# Changing a nanobody against a DUF2267 protein

Target, a DUF2267 domain-containing protein from Siculibacillus lacustris: MTLPRDYVRAFQDFEQFLGDLKDSTLLATHNVAYAETRAVLHVFRRRLTAEQGLAFATVLPPLLRALFVEDWPIGAPVARFGDPDDLAAEVAAEREPHNVAPSSAIADVAATLRRHVDRVALDQVLAALPDGARAYWRA

Starting nanobody: QVQLQESGGGLVQAGGSLRLSCAASGSISSMSYMGWYRQAPGKQREFVAISRGGKGTAAGSVKGRFTISRDNAKNTVYLQMNSLEPEDTAVYYCNVIRRTREYWGQGTQVTVSA

The two are predicted to dock like this:
Amino acid sequence: MTLPRDYVRAFQDFEQFLGDLKDSTLLATHNVAYAETRAVLHVFRRRLTAEQGLAFATVLPPLLRALFVEDWPIGAPVARFGDPDDLAAEVAAEREPHNVAPSSAIADVAATLRRHVDRVALDQVLAALPDGARAYWRA
Amino acid sequence: QVQLQESGGGLVQAGGSLRLSCAASGSISSMSYMGWYRQAPGKQREFVAISRGGKGTAAGSVKGRFTISRDNAKNTVYLQMNSLEPEDTAVYYCNVIRRTREYWGQGTQVTVSA
């Protein structure tokens, strides 16, 4: 490998996350798992200020962190969390034109994330975020 | 670079109807996310409805009363609001996601009198 070791590790961690999500949830490809993960992260960030988003990003593996902040419209008004079915509808609408996201997409990504991060650090960060953040990431 | 122009807001009596429009500048694919959020005085912005790929879904609180539709040729999304209630009083914001970038309109006021 001619790339720095930290970049190689970040890529491996990201591929392991997507593979775990794909294999545990009957998704067809890494690309579908990627699109689902992106949608779940971006629906979540719409409920956060920039400062809150940066706090959450600290617990993410590097490439998930990059995906989480990609093209963020900083300064847009913060939305409240809504009912779980409404959040699921937003996730389904956010996916690129692939397969329809399953209604379990948020829970599936949450369970996968908890297997790939420091769960204590995650729970500590979520406790400081707006109401609904803990429920969003509950597996 | 997408600019959004909302229209169709106003004052209406309870039980009445309004149709909001949001015209997007620039090219919007039929698979782009186009939707509506609203913000009542003293409350946070909340999801109302979304449309993608010719399919629309409304939030549970307005399901059966509000219908989202779109005209891809005109790059325009509509929100048909029926059986309006005073609790629907809010500023309604159009939202578009194109190639992962989010765009927001300036909002249009809807006021429902008792």
């Amino acid at each position: 490998m001619t790339l720095p070791r930290d970049y190689v590790r970040a890529f491996q961690d990201f591929e392991q996350f997507l593979g775990d999500l794909k294999d545990s949830t009957l998704l067809a490809t890494h690309n579908v798992a990627y699109a689902e993960t992106r949608a779940v992260l971006h629906v979540f960030r719409r409920r956060l200020t920039a400062e809150q988003g940066l706090a959450f990003a600290t617990v993410l593996p590097p490439l998930l962190r990059a995906l989480f902040v990609e093209d963020w419209p900083i300064g847009a008004p913060v939305a409240r969390f809504g009912d779980p079915d409404d959040l699921a509808a937003e996730v389904a609408a956010e996916r690129e034109p692939h397969n329809v996201a399953p209604s379990s997409a948020i829970a599936d990504v949450a369970a996968t994330l908890r297997r790939h991060v420091d769960r204590v650090a995650l729970d500590q960060v979520l406790a400081a975020l707006p109401d609904g953040a803990r429920a969003y990431w509950r597996a | 670079q997408v600019q959004l122009q909302e229209s169709g807001g106003g004052l209406v009596q309870a039980g009445g109807s309004l149709r909001l429009s949001c015209a997007a500048s620039g090219s919007i694919s039929s698979m782009s996310y186009m939707g509506w959020y609203r913000q009542a005085p003293g409350k946070q912005r909340e999801f109302v409805a979304i449309s993608r790929g010719g399919k629309g879904t409304a939030a549970g609180s307005v399901k059966g009363r509000f219908t989202i539709s779109r005209d891809n040729a005109k790059n325009t999304v509509y929100l048909q609001m029926n059986s309006l209630e005073p609790e629907d009083t809010a500023v309604y914001y159009c939202n578009v996601i194109r190639r992962t970038r989010e765009y927001w309109g300036q909002g249009t006021q809807v006021t429902v009198s008792a």

The site combined charged helical surfaces, including target Arg38, Arg45, Arg46, Asp86, Glu90 and Glu94, with the small Ala93 and loops carrying Glu70, Asp71, Arg80 and Glu96. The nanobody met it with its framework and all three CDR loops. Numbering is sequential along each chain, not an antibody scheme.

All structures and binding effects here are computational predictions, not measurements. Each round changed the parent, the best binder so far.

## Round 1: Y33W+A59N

Binder Tyr33 in CDR1 rested on target Ala93 and Glu94, while Ala59 in CDR2 grazed target Asp86. Introducing Y33W+A59N decreased predicted affinity. No reliable pose emerged, so crowding by the larger side chains remained a guess.

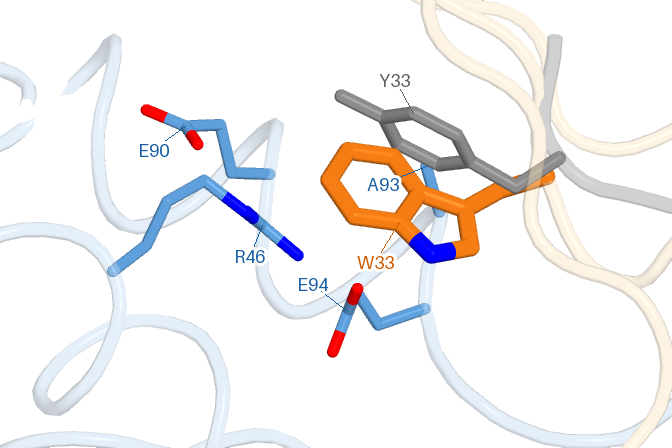
Y33W laid onto the parent's pose near target Ala93 and Glu94, with the old side chain gray, the new one orange and target residues blue. The close-ups each come from a single predicted structure, whose polar contacts are dashed; the discussion ignores those that don't recur across predictions.

## Round 2: I50F+T100Y

Binder Ile50 in CDR2 lay against target Ala93. Thr100 in CDR3 touched target Arg38 and hydrogen-bonded to Asp71. For the I50F+T100Y variant, modelled binding deteriorated. Its placement was uncertain, and either aromatic ring might have fitted poorly.

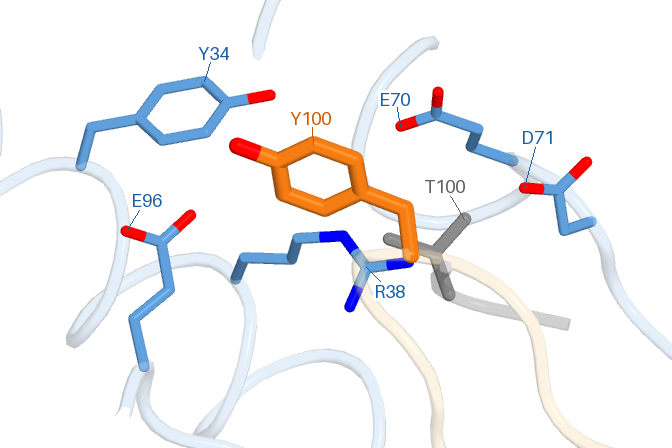
T100Y near target Arg38, Glu70 and Asp71.

## Round 3: I97S+E102R

In CDR3, binder Ile97 contacted target Glu94. Binder Glu102 formed a salt bridge with target Arg46, touched Pro73 and sat near the like-charged Glu94. The sequence containing I97S+E102R was predicted to bind more loosely and had no dependable pose. Reversing the charge facing target Arg46 was a plausible cost.

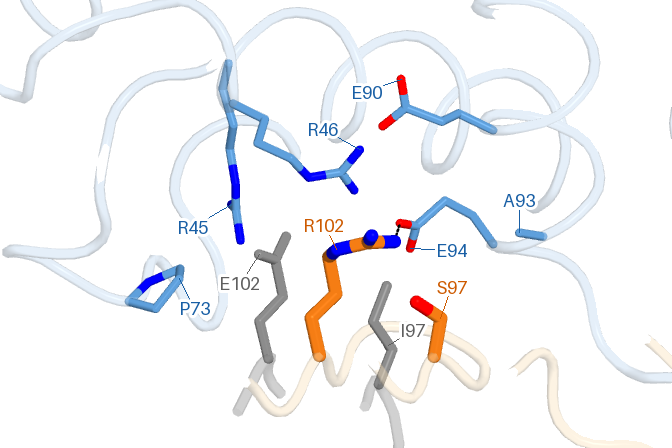
I97S+E102R near target Arg45, Arg46 and Glu94.

## Round 4: R52K+E102D

Binder Arg52 in CDR2 touched target Ala93, Arg95 and Glu96 and hydrogen-bonded to the Arg95 backbone. Binder Glu102 paired with target Arg46. Under R52K+E102D, computed binding was worse, and the complex was poorly defined. Both changes kept their charge, suggesting that reach or shape also mattered.

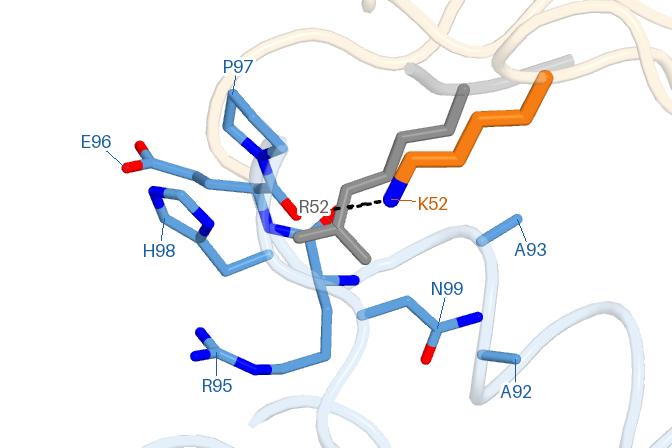
R52K near target Ala93, Arg95 and Glu96.

## Round 5: I97Y+R101D

Binder Ile97 leaned on target Glu94, and Arg101 in CDR3 made a salt bridge with target Asp71. Engineered into the parent, I97Y+R101D loosened predicted binding. No convincing pose resulted. An acid facing target Asp71 could have been repelled, although the tyrosine might equally have been responsible.

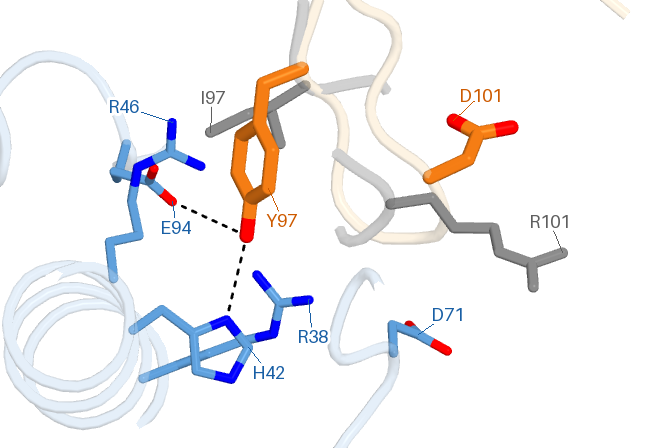
I97Y+R101D near target Asp71 and Glu94.

## Round 6: M31Q+T100R

Binder Met31 in CDR1 rested on target Pro97, and Thr100 contacted target Arg38 and Asp71. Introducing M31Q+T100R increased predicted affinity, and this became the parent.

Binder Gln31 kept the proline contact. Arg100 hydrogen-bonded to target Tyr34, bonded to target Arg38 through its backbone and made a salt bridge with target Glu70. These links may have outweighed the like charge of Arg38, though neither change was tested alone.

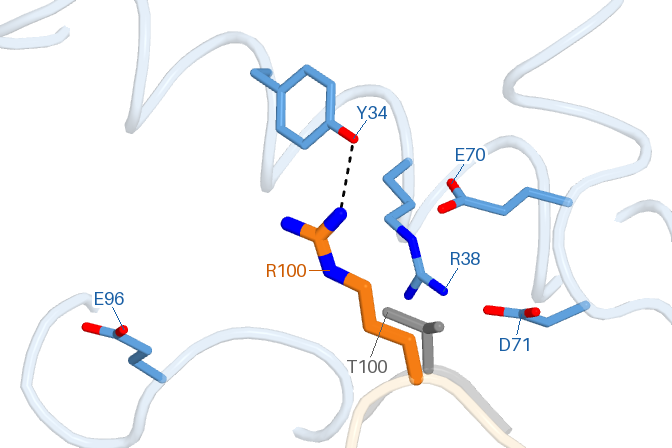
T100R near target Tyr34, Arg38 and Glu70.

## Round 7: R52E

In the new parent, binder Arg52 touched target Ala93 and hydrogen-bonded to the backbone of target Ala93, Glu94 and Arg95. For the R52E variant, modelled binding deteriorated sharply, with no trustworthy pose. Glutamate cannot donate hydrogen bonds to backbone carbonyls, and it probably suited this acidic neighbourhood poorly.

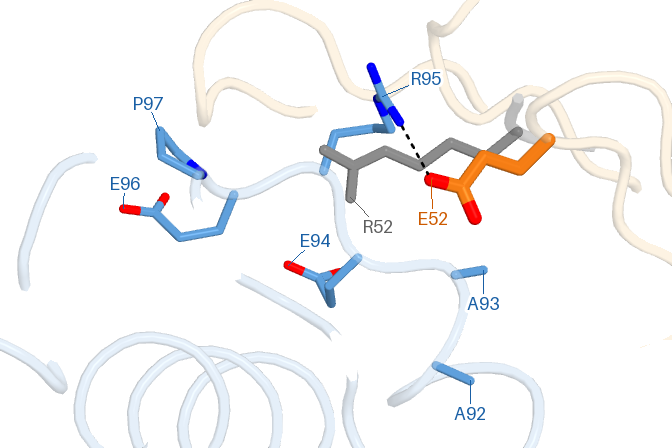
R52E near target Ala93, Glu94, Arg95 and Glu96.

## Round 8: R52K

Binder Arg52 again started with its bonds to the backbone of target Ala93 through Arg95. The sequence containing R52K was predicted to bind more loosely. Lysine still touched target Ala93 but bonded only to the Arg95 backbone. Positive charge alone apparently could not replace arginine's spread of hydrogen-bond donors.

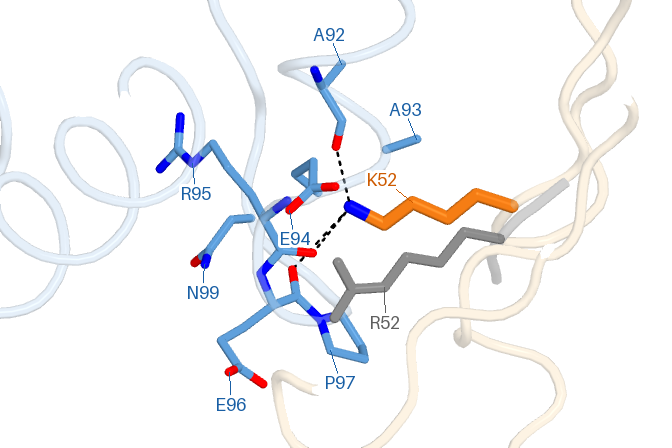
R52K near target Ala93, Glu94 and Arg95.

## Round 9: R52Y+R101P

Binder Arg52 held the same stretch of target backbone, while Arg101 lay against target Asp71. Under R52Y+R101P, computed binding was much worse, and the binder could not be placed reliably. The ring may have fitted badly, or proline may have distorted CDR3.

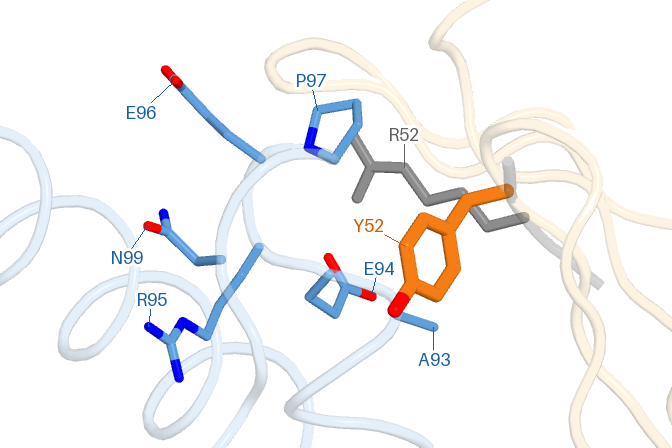
R52Y near target Ala93, Arg95 and Glu96.

## Round 10: Y33A

Binder Tyr33 covered target Ala93 and Glu94. Engineered into the parent, Y33A tightened predicted binding and was carried forward.

Binder Ala33 touched only target Ala93, and binder Glu102 gained a salt bridge with target Arg45. Removing the ring may have let the surfaces settle together better, despite the lost contact.

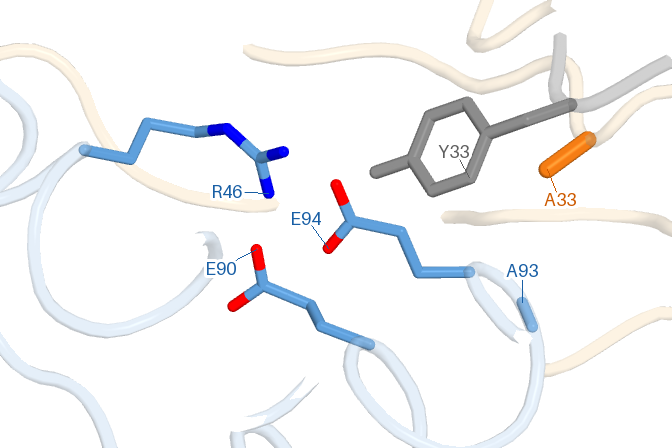
Y33A near target Ala93 and Glu94.

## Round 11: A33F+I97H

Binder Ala33 sat on target Ala93, and Ile97 on target Glu94. Introducing A33F+I97H greatly decreased predicted affinity.

Binder Phe33 still touched target Ala93, and His97 hydrogen-bonded to target Glu94. However, binder Arg101 lost target Asp71, and Arg100 no longer lay against target Tyr34. Added bulk may have displaced CDR3, with either change potentially responsible.

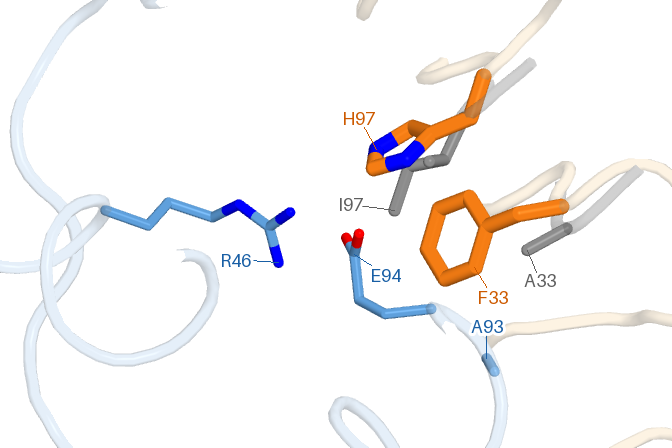
A33F+I97H near target Arg46, Ala93 and Glu94.

## Round 12: R52S+R101L

In this parent, binder Arg52 merely rested on target Ala93, while Arg101 formed a salt bridge with target Asp71. For the R52S+R101L variant, modelled binding improved greatly, making it the parent.

Binder Ser52 hydrogen-bonded to the target Ala93 backbone and touched Arg95. Leu101 stayed against target Asp71 without the salt bridge. Elsewhere, binder Ser32 gained a hydrogen bond to target Glu96, and binder Glu102 was no longer close to target Glu94. A compact donor at 52 may have allowed better seating, but the two changes were not separated.

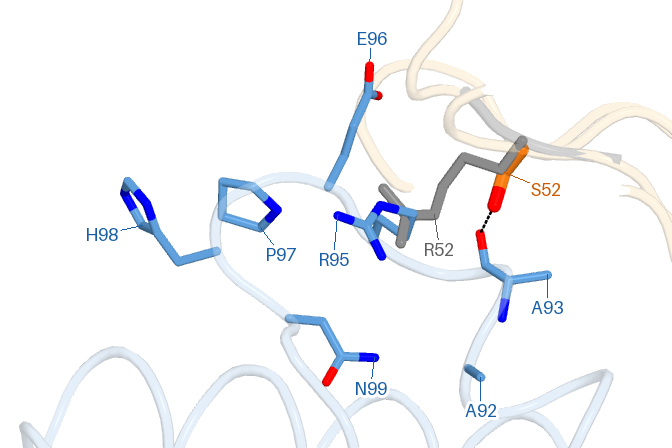
R52S near target Ala93, Arg95 and Glu96.

## Round 13: S52V

Binder Ser52 bonded to the target Ala93 backbone and touched Arg95. The sequence containing S52V was predicted to bind far more loosely.

Valine kept only the nonpolar contact with target Ala93. Binder Arg100 lost its hydrogen bond to target Tyr34, and Glu102 lost its bridge to target Arg45 and neared Glu94 again. Replacing the hydroxyl with a branched, nonpolar group seemed to disturb the wider interface.

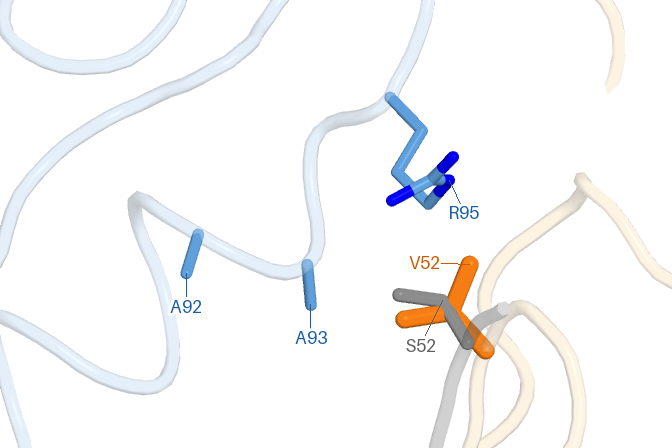
S52V near target Ala92, Ala93 and Arg95.

## Round 14: I50F+E102L

Binder Ile50 contacted target Ala93, while Glu102 bridged target Arg45 and Arg46 and touched Pro73. Under I50F+E102L, computed binding was much worse, without a credible pose. Leucine could not form those salt bridges, a likely penalty, though phenylalanine may also have contributed.

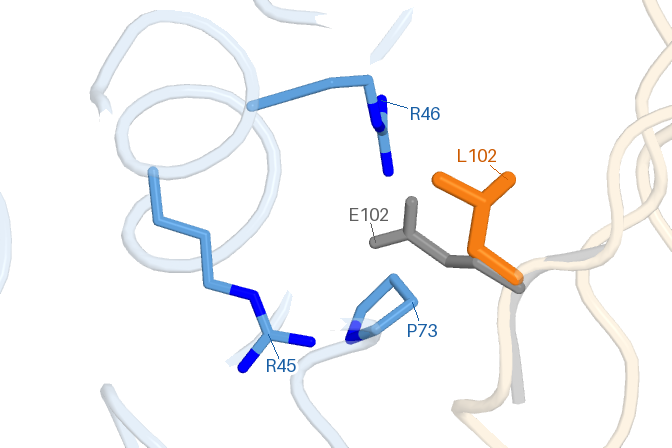
E102L laid onto the parent's pose near target Arg45, Arg46 and Pro73.

## Round 15: S52L+A59D

Binder Ser52 bonded to the target Ala93 backbone, and Ala59 brushed target Asp86. Engineered into the parent, S52L+A59D markedly loosened predicted binding and left the pose uncertain. Leucine, like valine, lacked a side-chain donor, and the new aspartate may have repelled target Asp86.

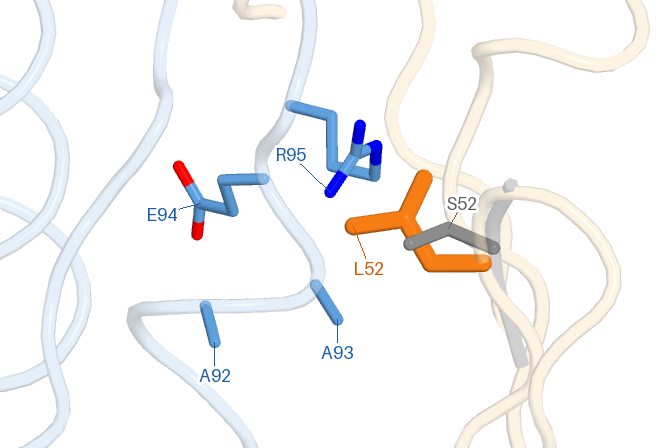
S52L laid onto the parent's pose near target Ala93 and Arg95.

## Round 16: A59G

Binder Ala59 made only glancing contact with target Asp86. Introducing A59G left predicted affinity about unchanged, and the parent was retained. Glycine was similarly peripheral, suggesting that the methyl group contributed little.

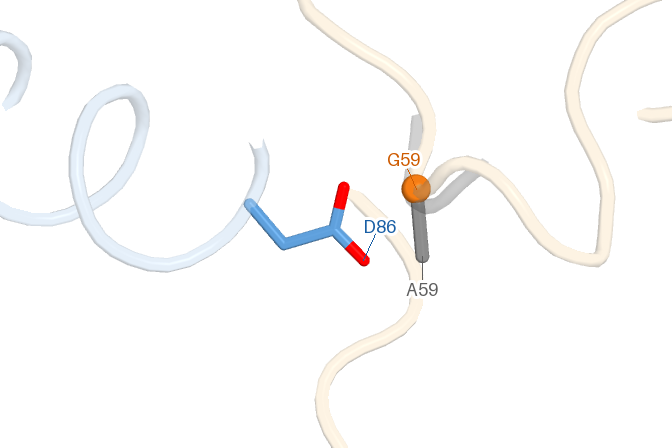
A59G near target Asp86.

## Round 17: Q31A+R100S

Binder Gln31 now hydrogen-bonded to target Arg95 and touched Glu96. Binder Arg100 engaged target Tyr34 and Glu70 and lay against the like-charged Arg38. For the Q31A+R100S variant, modelled binding improved, and both changes were kept.

Binder Ala31 touched target Glu96 and bonded through its backbone to target Asn99. Ser100 contacted target Glu70, hydrogen-bonded to Asp71 and made a backbone bond to target Arg45. Smaller side chains may have let both loops sit closer. Relief of repulsion was a doubtful explanation, since binder Arg99 now lay against target Arg38.

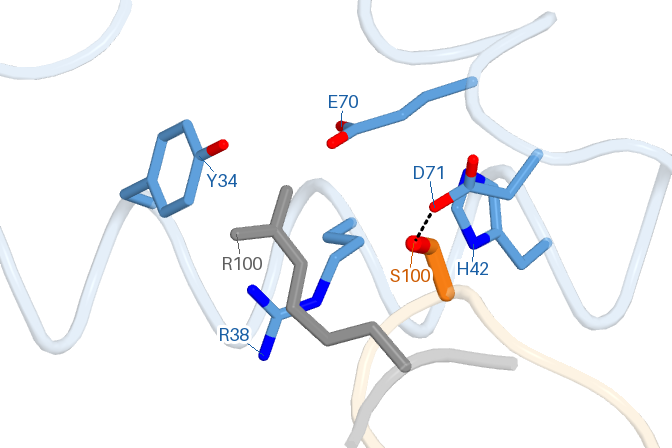
R100S near target Arg38, Glu70 and Asp71.

## Round 18: A31L+S100G

Binder Ala31 contacted target Glu96 and Asn99, while Ser100 engaged target Arg45, Glu70 and Asp71. The sequence containing A31L+S100G was predicted to bind far more loosely.

Binder Leu31 touched target Pro97 instead, and Gly100 kept only the backbone bond to target Arg45. Lost hydrogen bonds in both loops probably contributed.

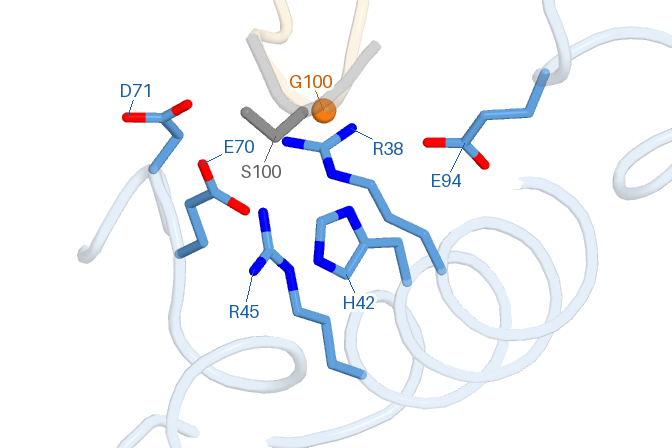
S100G near target Arg45, Glu70 and Asp71.

## The resulting design

The best design came from round 17 and differed from the start by M31A+Y33A+R52S+T100S+R101L. It had a confidently modelled interface and much better predicted binding.

Final sequence: QVQLQESGGGLVQAGGSLRLSCAASGSISSASAMGWYRQAPGKQREFVAISSGGKGTAAGSVKGRFTISRDNAKNTVYLQMNSLEPEDTAVYYCNVIRRSLEYWGQGTQVTVSA

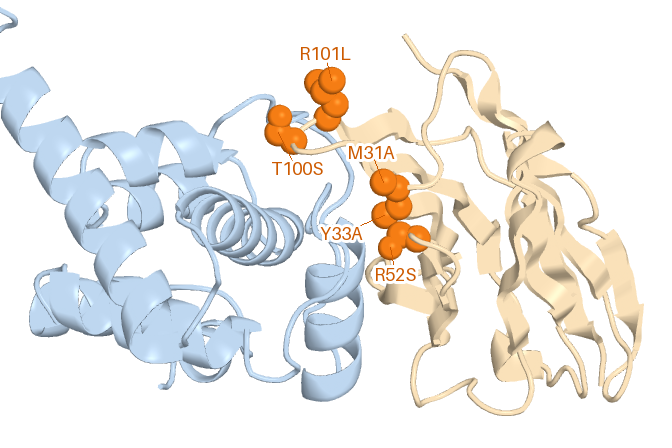
The final complex, with the target pale blue, the binder pale orange and side chains that differ from the start as orange spheres.

## What this target wants

The predictions favor small side chains facing target Ala93: alanine at binder position 33 and a hydrogen-bond donor, best serine, at 52. They also favor Glu102 opposite target Arg45 and Arg46, Ser100 bonding to target Asp71, and Ala31 and Leu101, although these were only examined in paired changes. Binder Ile50 and Ile97 supplied nonpolar contact, and no variant replacing them did better.

The framework contacts were never varied. Binder Tyr37 bonded to target Arg46 and Glu90, binder residues 44 to 46 held target Arg80, and binder Phe47 and Gly60 met target Asp86.

The predictions argue against aromatic bulk at 33, acidic or purely nonpolar side chains at 52 and, less directly, a ring at 50 or losing the glutamate at 102. Overall, they favor compact side chains with well-placed hydrogen bonds over added bulk.